# Fitting a minibinder to a STAS/SEC14 domain

How does a small helical protein hold a surface where oily side chains lie beside charges and exposed backbone? Covering nonpolar groups is favorable, but a polar group taken out of water needs a new partner. The site here, on a STAS/SEC14 domain-containing protein from Bacillaceae, poses both problems to an 83-residue minibinder.

Target sequence: MMLEILNSRDPSTVVVSFAGKATKEDAERLDKHVQVQFKEDEKFNVLAFINDIDGTNFSGIINGFKVDIKRWNQFNKFAVITEMELAGNLASLANYLPGIRVKYFKPFEEEDAWSWILAEGEPE

Starting binder: NNVVDVNVDADDIRLFRRLAPSLRKLSSSDVKRMEKSGELGASFRLVWRIIYRYPRSDDEDLLKLAEDANDVLFDMMPAVLMQ

Predicted structure:
Amino acid sequence: MMLEILNSRDPSTVVVSFAGKATKEDAERLDKHVQVQFKEDEKFNVLAFINDIDGTNFSGIINGFKVDIKRWNQFNKFAVITEMELAGNLASLANYLPGIRVKYFKPFEEEDAWSWILAEGEPE
Amino acid sequence: NNVVDVNVDADDIRLFRRLAPSLRKLSSSDVKRMEKSGELGASFRLVWRIIYRYPRSDDEDLLKLAEDANDVLFDMMPAVLMQ
């Protein structure tokens, strides 16, 4: 089990820590957590710490965030915190998927990630 | 706010079904080529529209289509994120 759901400073934000390869059980635990915490019409944010990334298994981490198709309408902001340089790759993904709000942060920028998540009326 | 245009017609569905096998197997060179041609963005948008169009359908076939598109999306994303 390589996904931990952490305490969050914001009831509308799910905080996860992700290391190594995610399992189907990890994805199911995350989906159940979301189902319990949010009504179907409530949006939520995700703040994800992604640690120990091996380039050969990045797809395993992505599959750990694989969500039921109903959840896509509930996502608001997705902050990714990692040592990897992902800014360009996440920008490309955001351009391909209109309506997706994703931003990349280094670990020392955790407070900037929270500031971004908690900001209202996002510049778009 | 962030409402996405989710119009999907029969030609879109046929195109998705034709493309899905290759979209699930993108190599790094595929991604680079398709990014330059604009085909990658078009493929992502097609898949994304299907996911958003049918997730609450009472039609079992259309719901399955949306689930298949979601699977395709999650195979496509690592190819982009790793490059």
């Amino acid at each position: 089990m390589m996904l931990e759901i952490l305490n969050s400073r914001d009831p509308s934000t799910v905080v996860v820590s992700f290391a190594g390869k995610a399992t189907k059980e990890d994805a199911e635990r995350l989906d159940k957590h979301v189902q319990v915490q949010f009504k179907e019409d409530e949006k939520f944010n995700v703040l994800a710490f992604i640690n120990d990334i091996d380039g050969t298994n990045f797809s395993g981490i992505i599959n750990g965030f694989k969500v039921d198709i109903k959840r896509w309408n509930q996502f608001n902001k997705f902050a990714v915190i990692t040592e990897m340089e992902l800014a360009g790759n996440l920008a490309s993904l955001a351009n391909y998927l209109p309506g997706i709000r994703v931003k990349y942060f280094k670990p020392f920028e955790e407070e900037d990630a929270w500031s971004w998540i908690l900001a209202e009326g996002e510049p778009e | 706010n962030n409402v996405v245009d989710v119009n999907v017609d029969a030609d879109d569905i046929r195109l998705f079904r034709r493309l899905a096998p290759s979209l699930r197997k993108l190599s790094s060179s595929d991604v680079k080529r398709m990014e330059k041609s604009g085909e990658l963005g078009a493929s992502f948008r097609l898949v994304w529209r299907i996911i958003y169009r049918y997730p609450r359908s009472d039609d079992e076939d259309l719901l399955k289509l949306a689930e298949d598109a979601n699977d395709v999306l999650f195979d496509m994303m690592p190819a982009v994120l790793m490059q």

All structures and outcomes here come from computation, and none has been measured in the laboratory. Each step mutates the template, meaning the best design so far, and is judged against it. Mutations are always in the binder, and target residues are identified as such.

## Helix 3 and the following loop

Step 1. What happens with Y52→R in helix 3 and R56→Y in the loop?

Result: Predicted binding is stronger, and both mutations enter the template. Y52 lies against target W72 and N73 and hydrogen-bonds to the W72 backbone, whereas R52 hydrogen-bonds to target N73. R56 only grazes target K70, but Y56 rests against K70 and N73 and hydrogen-bonds to the latter. A ring that can cover a lysine's carbon chain plausibly suits this polar edge, though neither mutation is tested alone.

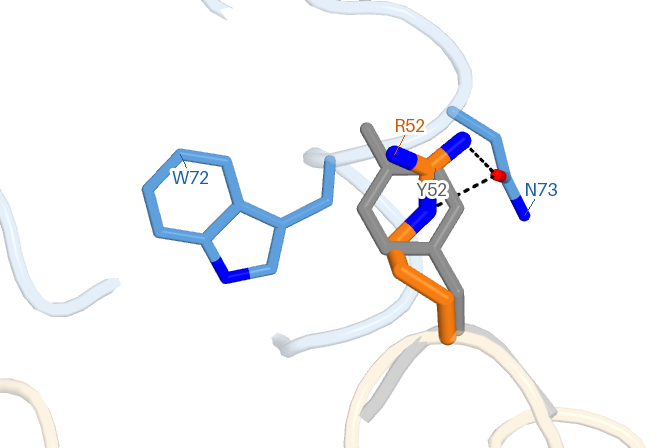
Y52→R beside target W72 and N73, with the old side chain gray, the new one orange and target residues blue. The close-ups each come from a single predicted structure, whose polar contacts are dashed; the text goes by what most predictions agree on, which may be fewer bonds.

## Helix 4 and its neighbors in helix 3

Step 2. How do D71→E and M82→S, both in helix 4, affect the design?

Result: It is a poorer predicted binder, so the template stays. D71 forms a salt bridge with target K66, which the longer E71 hardly reaches. M82 covers target G55 and F58, while the small serine only brushes target S59. Either loss could matter.

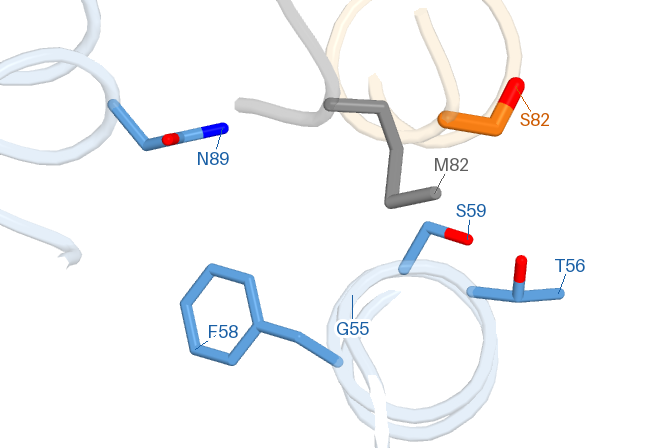
M82→S with target G55, F58 and S59.

Step 3. What does F74→Q do in the middle of helix 4?

Result: It gives a better predicted binder and is carried forward. F74 touches target I62, F65, K66 and W72. Glutamine keeps the K66 contact and hydrogen-bonds to the backbone of target N63, while binder V80 gains contacts with target N89 and Y96. An amide may serve the exposed backbone here better than a ring does.

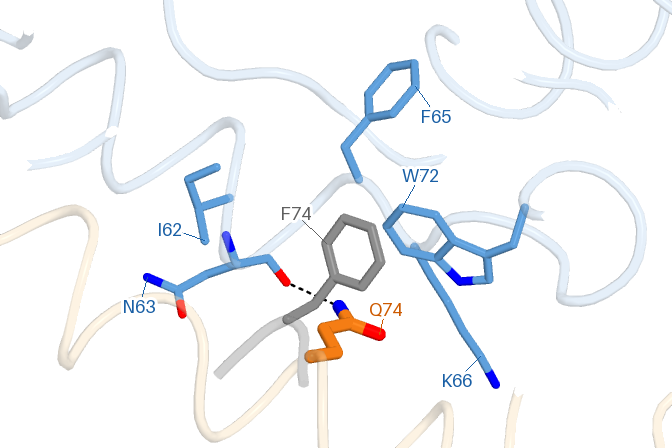
F74→Q among target I62, N63, F65, K66 and W72.

Step 4. What follows from L40→E in helix 3 with N70→K in helix 4?

Result: Predicted binding is far weaker, and no reliable complex emerges. In the template, L40 leans on target Y96, while N70 touches target I69 and hydrogen-bonds to target W72 and the V67 backbone. Glutamate puts charge beside a ring, and lysine's side chain cannot accept hydrogen bonds as an amide can. Either could be responsible.

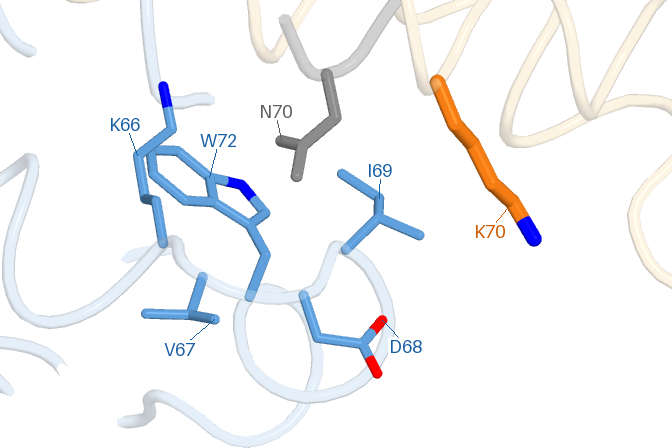
N70→K near target V67, I69 and W72.

Step 5. How does helix 3 respond to L40→V and R45→F?

Result: The design is a much poorer predicted binder. Valine still meets target Y96, but F45 scarcely touches target P98, where R45 rests. The binder shifts, and its F44, Q74 and P78 lose contact with target L97, K66 and I62, respectively. The disturbance thus extends well beyond the mutated positions.

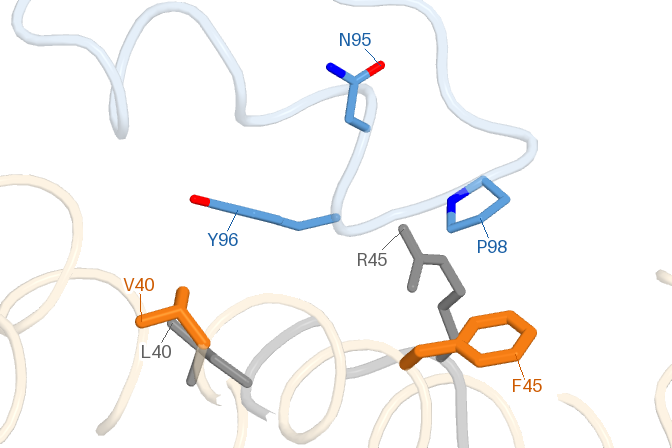
L40→V and R45→F near target Y96 and P98.

Step 6. What comes of D71→N and M82→R in helix 4?

Result: Predicted binding weakens greatly, with no dependable placement of the binder. Asparagine lacks the charge for the salt bridge to target K66, and arginine brings charge to where M82 meets target F58 and S59. Both are plausible costs.

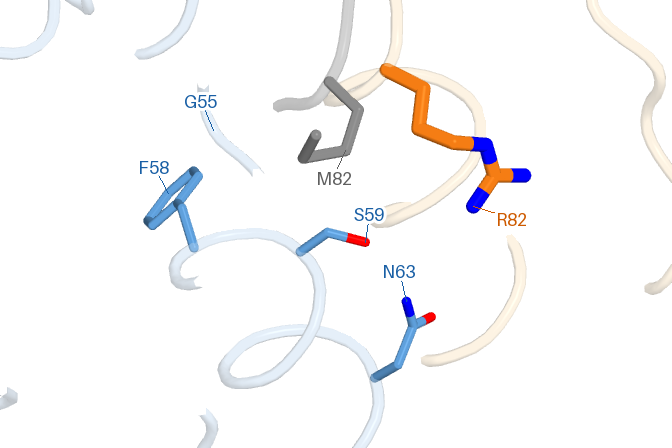
M82→R, overlaid on the template's pose, near target F58 and S59.

Step 7. What about R45→V and I51→Y in helix 3?

Result: This is a far poorer predicted binder, whose position is uncertain. Valine may be too short to replace R45 against target P98, and tyrosine may be too bulky where I51 meets target I69 and W72.

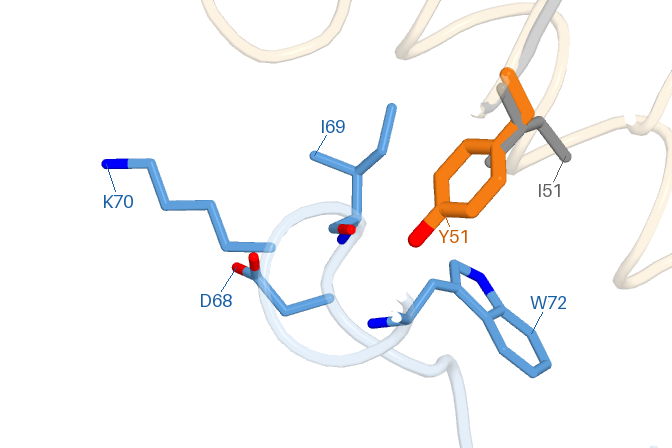
I51→Y, overlaid on the template's pose, beside target I69 and W72.

Step 8. And I51→F on its own?

Result: Predicted binding is again far weaker, without a trustworthy complex. Phenylalanine is nonpolar like isoleucine, so shape is the likely problem beside target I69 and W72. A ring here could also account for step 7.

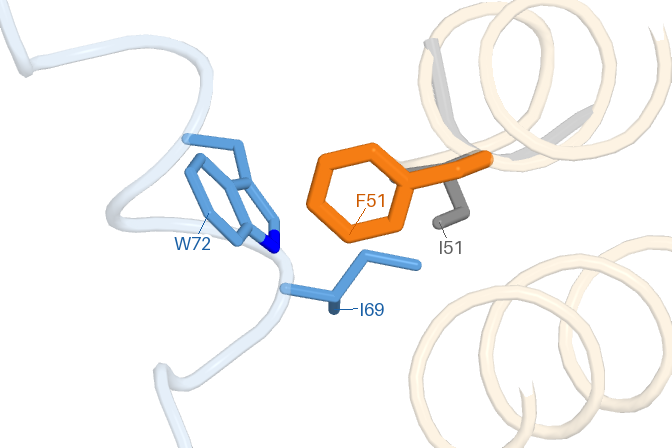
I51→F, overlaid on the template's pose, beside target I69 and W72.

Step 9. What is the effect of V80→Q near the end of helix 4?

Result: The variant is a much poorer predicted binder and finds no clear docking position. V80 nestles against target S92, L93 and Y96, and its backbone hydrogen-bonds to target N89. Glutamine could still make a backbone bond, so its longer, polar side chain is the probable difficulty.

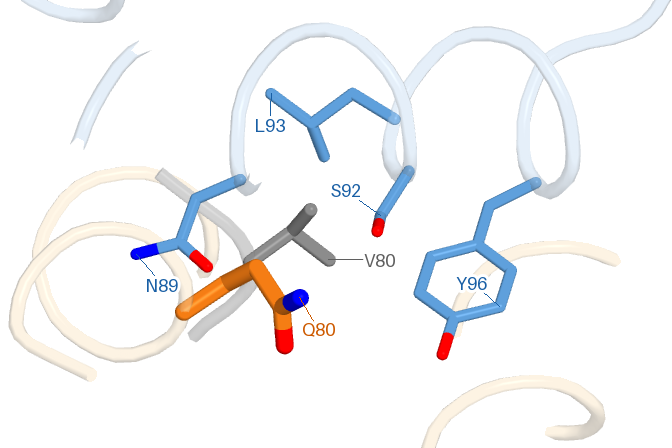
V80→Q with target N89, S92, L93 and Y96.

Step 10. How do L40→Y in helix 3 and A66→V in helix 4 fare?

Result: Predicted binding becomes much weaker, and the arrangement is unresolved. L40 touches target Y96, while A66 only skims target I69. Both replacements add bulk and might crowd the interface or the binder's own fold.

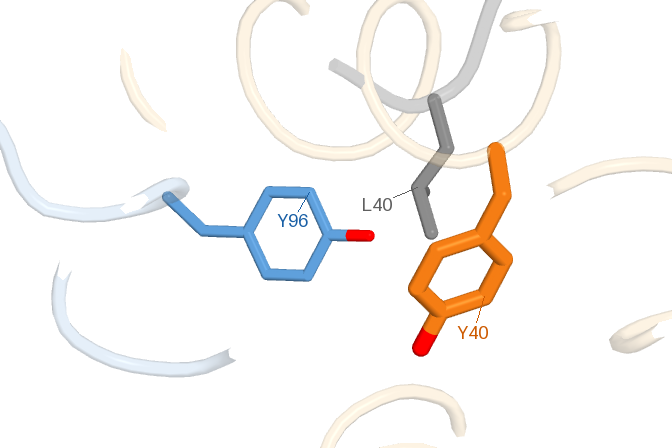
L40→Y beside target Y96.

Step 11. What does L81→Q do at the end of helix 4?

Result: It makes a far poorer predicted binder, with no convincing complex. L81 sits against target F58, I62 and N89. Glutamine is similar in size, which suggests that the cost lies in burying an amide beside the nonpolar F58 and I62.

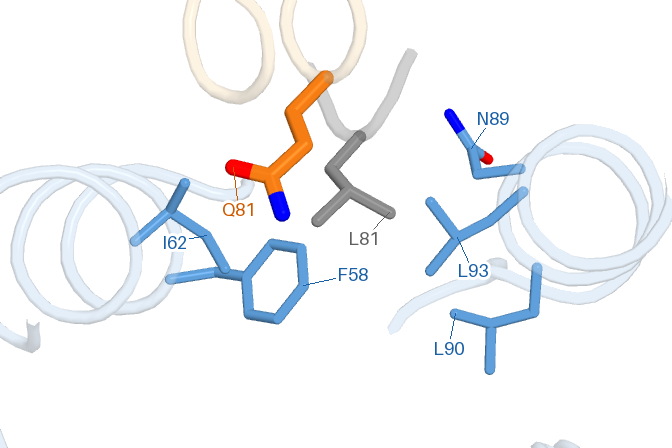
L81→Q, overlaid on the template's pose, among target F58, I62 and N89.

Step 12. What happens when Y56→L in the loop accompanies N70→L in helix 4?

Result: Predicted binding is much weaker, and the binder cannot be placed reliably. The ring against target K70 is removed, and leucine cannot reproduce binder N70's hydrogen bonds to target W72 and the V67 backbone. As in step 4, the amide may matter, but a second mutation clouds the inference.

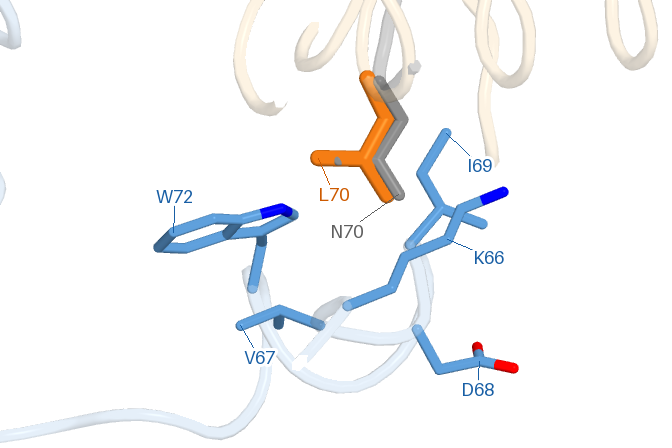
N70→L, overlaid on the template's pose, near target V67, I69 and W72.

Step 13. How does helix 4 respond to E67→N and P78→F?

Result: The design is a better predicted binder and becomes the template. Binder position 67 only grazes target I69, before and after. P78 touches target I62, while F78 reaches both I62 and S59. Elsewhere, binder E35 gains a hydrogen bond to target S92, and binder W48 moves its hydrogen bond from the backbone of target P98 to that of Y96. A broader side chain and the removal of a helical proline could both help, although E67→N may contribute too.

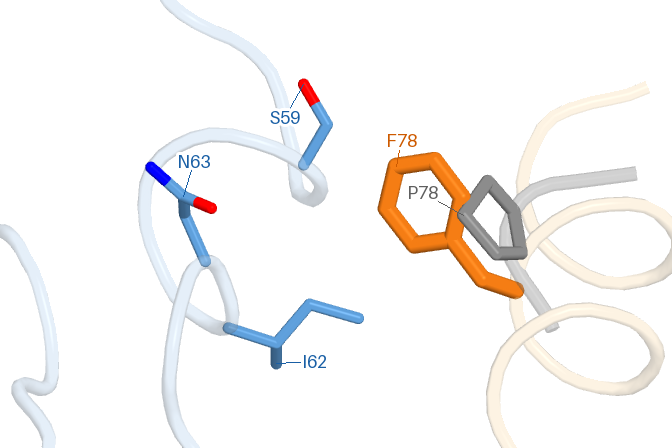
P78→F beside target S59 and I62.

## The surface around target W72

Step 14. What do W48→M in helix 3 and Q74→F in helix 4 produce?

Result: They produce a much poorer predicted binder. W48 spans target W72, L97 and P98 and hydrogen-bonds to the Y96 backbone, but methionine retains only the W72 contact. F74 regains its original neighbors while forfeiting the hydrogen bond that Q74 now makes to the target V67 backbone. That fits step 3, though losing the indole may also be costly.

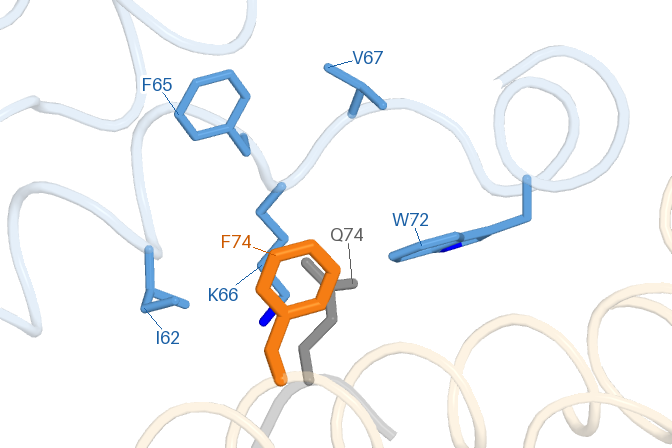
Q74→F among target I62, F65, K66, V67 and W72.

Step 15. What about E35→L in helix 2 with I51→R in helix 3?

Result: Predicted binding is far weaker. L35 touches target Y96 but lacks glutamate's hydrogen bonds to target S92 and Y96. R51 keeps isoleucine's contact with target I69, adds W72 and hydrogen-bonds to N73, yet binder W48 loses its hold on target W72, Y96 and P98. New contacts may come at the expense of more useful ones.

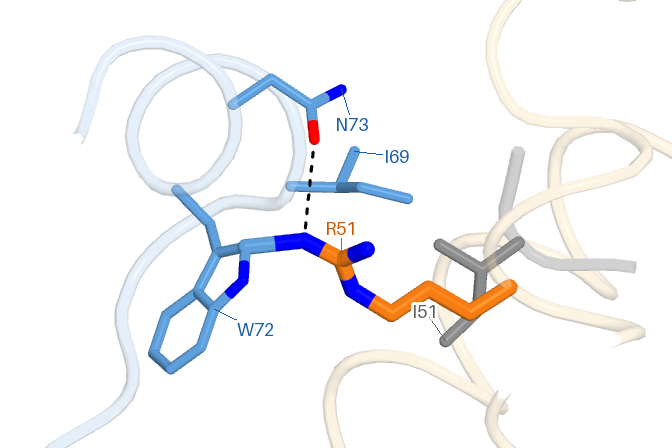
I51→R with target I69, W72 and N73.

## Helix 1

Step 16. What is the effect of R24→Y?

Result: It yields a poorer predicted binder. Neither side chain touches the target consistently, so the contacts do not explain the difference.

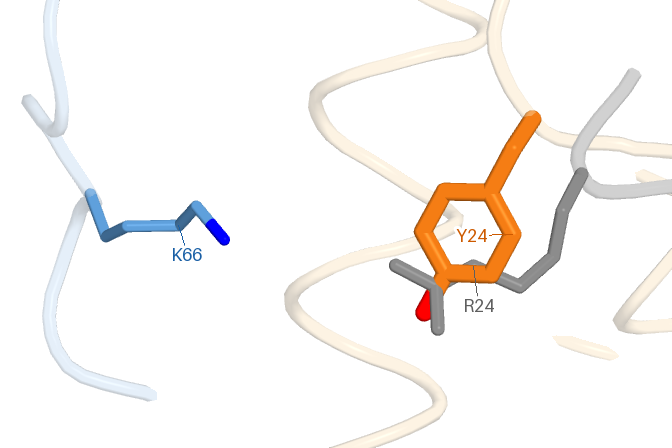
R24→Y, shown with target K66.

## The helices bearing target F58 and Y96

Step 17. What follows from L40→Y in helix 3 with M82→E in helix 4?

Result: Predicted binding weakens sharply. Y40 still meets target Y96, but E82 keeps only target S59 and leaves F58. Binder E35 and W48 lose their hydrogen bonds to target S92 and the Y96 backbone. Charge near F58 or bulk near Y96 could be the cause.

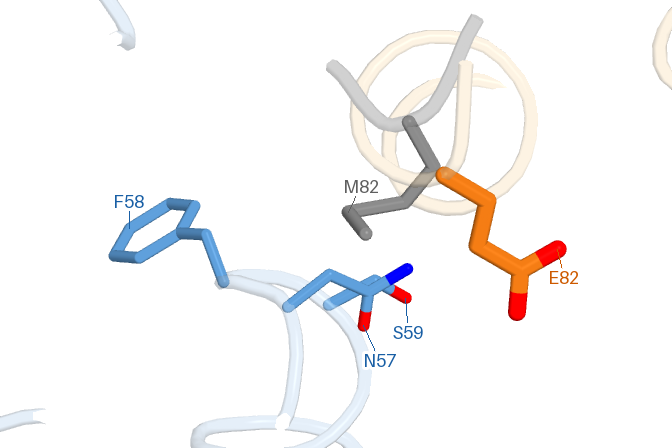
M82→E near target F58 and S59.

Step 18. How do L40→F in helix 3 and M77→R in helix 4 fare?

Result: The variant is a far poorer predicted binder, and it shifts on the target. F40 remains against target Y96. M77 lies among target W72, L93 and L97, whereas R77 abandons them to hydrogen-bond with the backbone of target I62, F65 and Y96. These bonds may not repay the lost nonpolar contact, though F40's share is unknown.

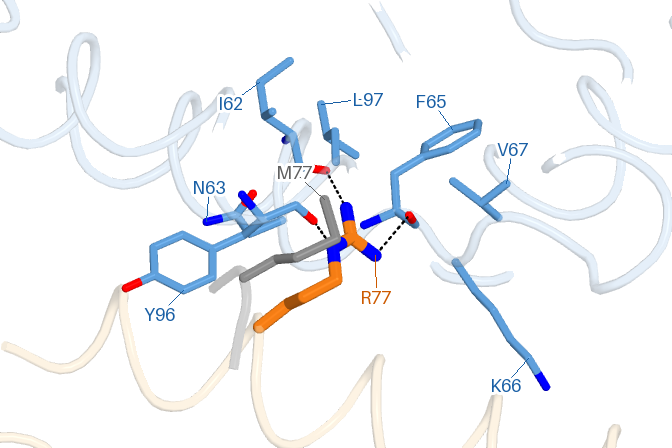
M77→R with target I62, F65, Y96 and L97.

Step 19. What does M82→L do by itself in helix 4?

Result: Predicted binding is essentially unchanged, and the template keeps methionine. Leucine loses target S59 but holds F58. Together with the serine, arginine and glutamate variants, this suggests that nonpolar contact with F58 is the useful feature.

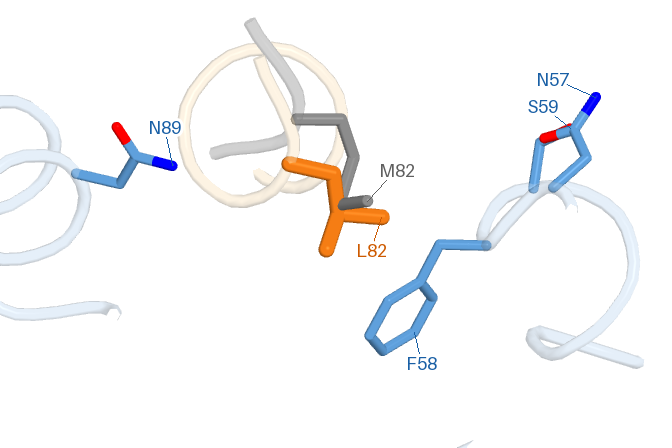
M82→L near target F58 and S59.

## What the target asks of a binder

The best design comes from step 13 and carries Y52→R, R56→Y, E67→N, F74→Q and P78→F. It is a far better predicted binder than the start, and its interface is modelled with confidence.

Final binder: NNVVDVNVDADDIRLFRRLAPSLRKLSSSDVKRMEKSGELGASFRLVWRIIRRYPYSDDEDLLKLANDANDVLQDMMFAVLMQ

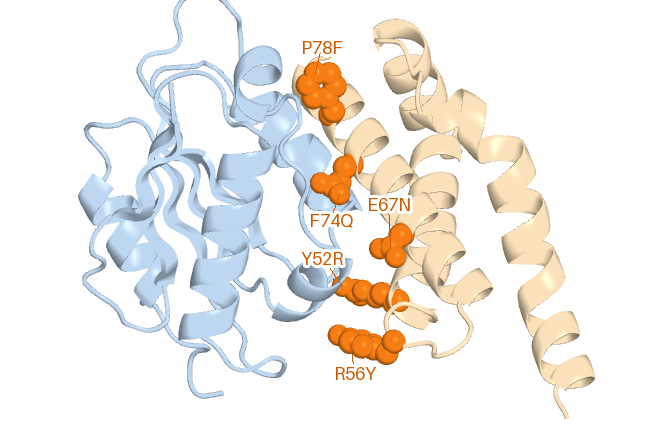
The final complex, with the target pale blue, the binder pale orange and side chains that differ from the start as orange spheres.

The predictions favor well-fitted nonpolar side chains on the target's oily patches: binder I51 at I69, V80 at L93, L81 at F58, and methionine or leucine at position 82, also at F58. Evidence from paired mutations is less direct, but supports binder L40 at Y96, W48 and M77 around W72 and L97, and F78 at I62.

Along the target's K66–V67 loop, the predictions favor polar partners, most clearly binder Q74 and tentatively N70 and D71. At the edges, the favored design has binder E35 hydrogen-bonded to target S92 and Y96, R52 hydrogen-bonded to the P98 backbone, and Y56 against K70.

The predictions argue against rings at binder position 51 and glutamine at 80 or 81. Charge at 77 or 82 and replacements for L40 also appear unfavorable, although each is seen only alongside another mutation.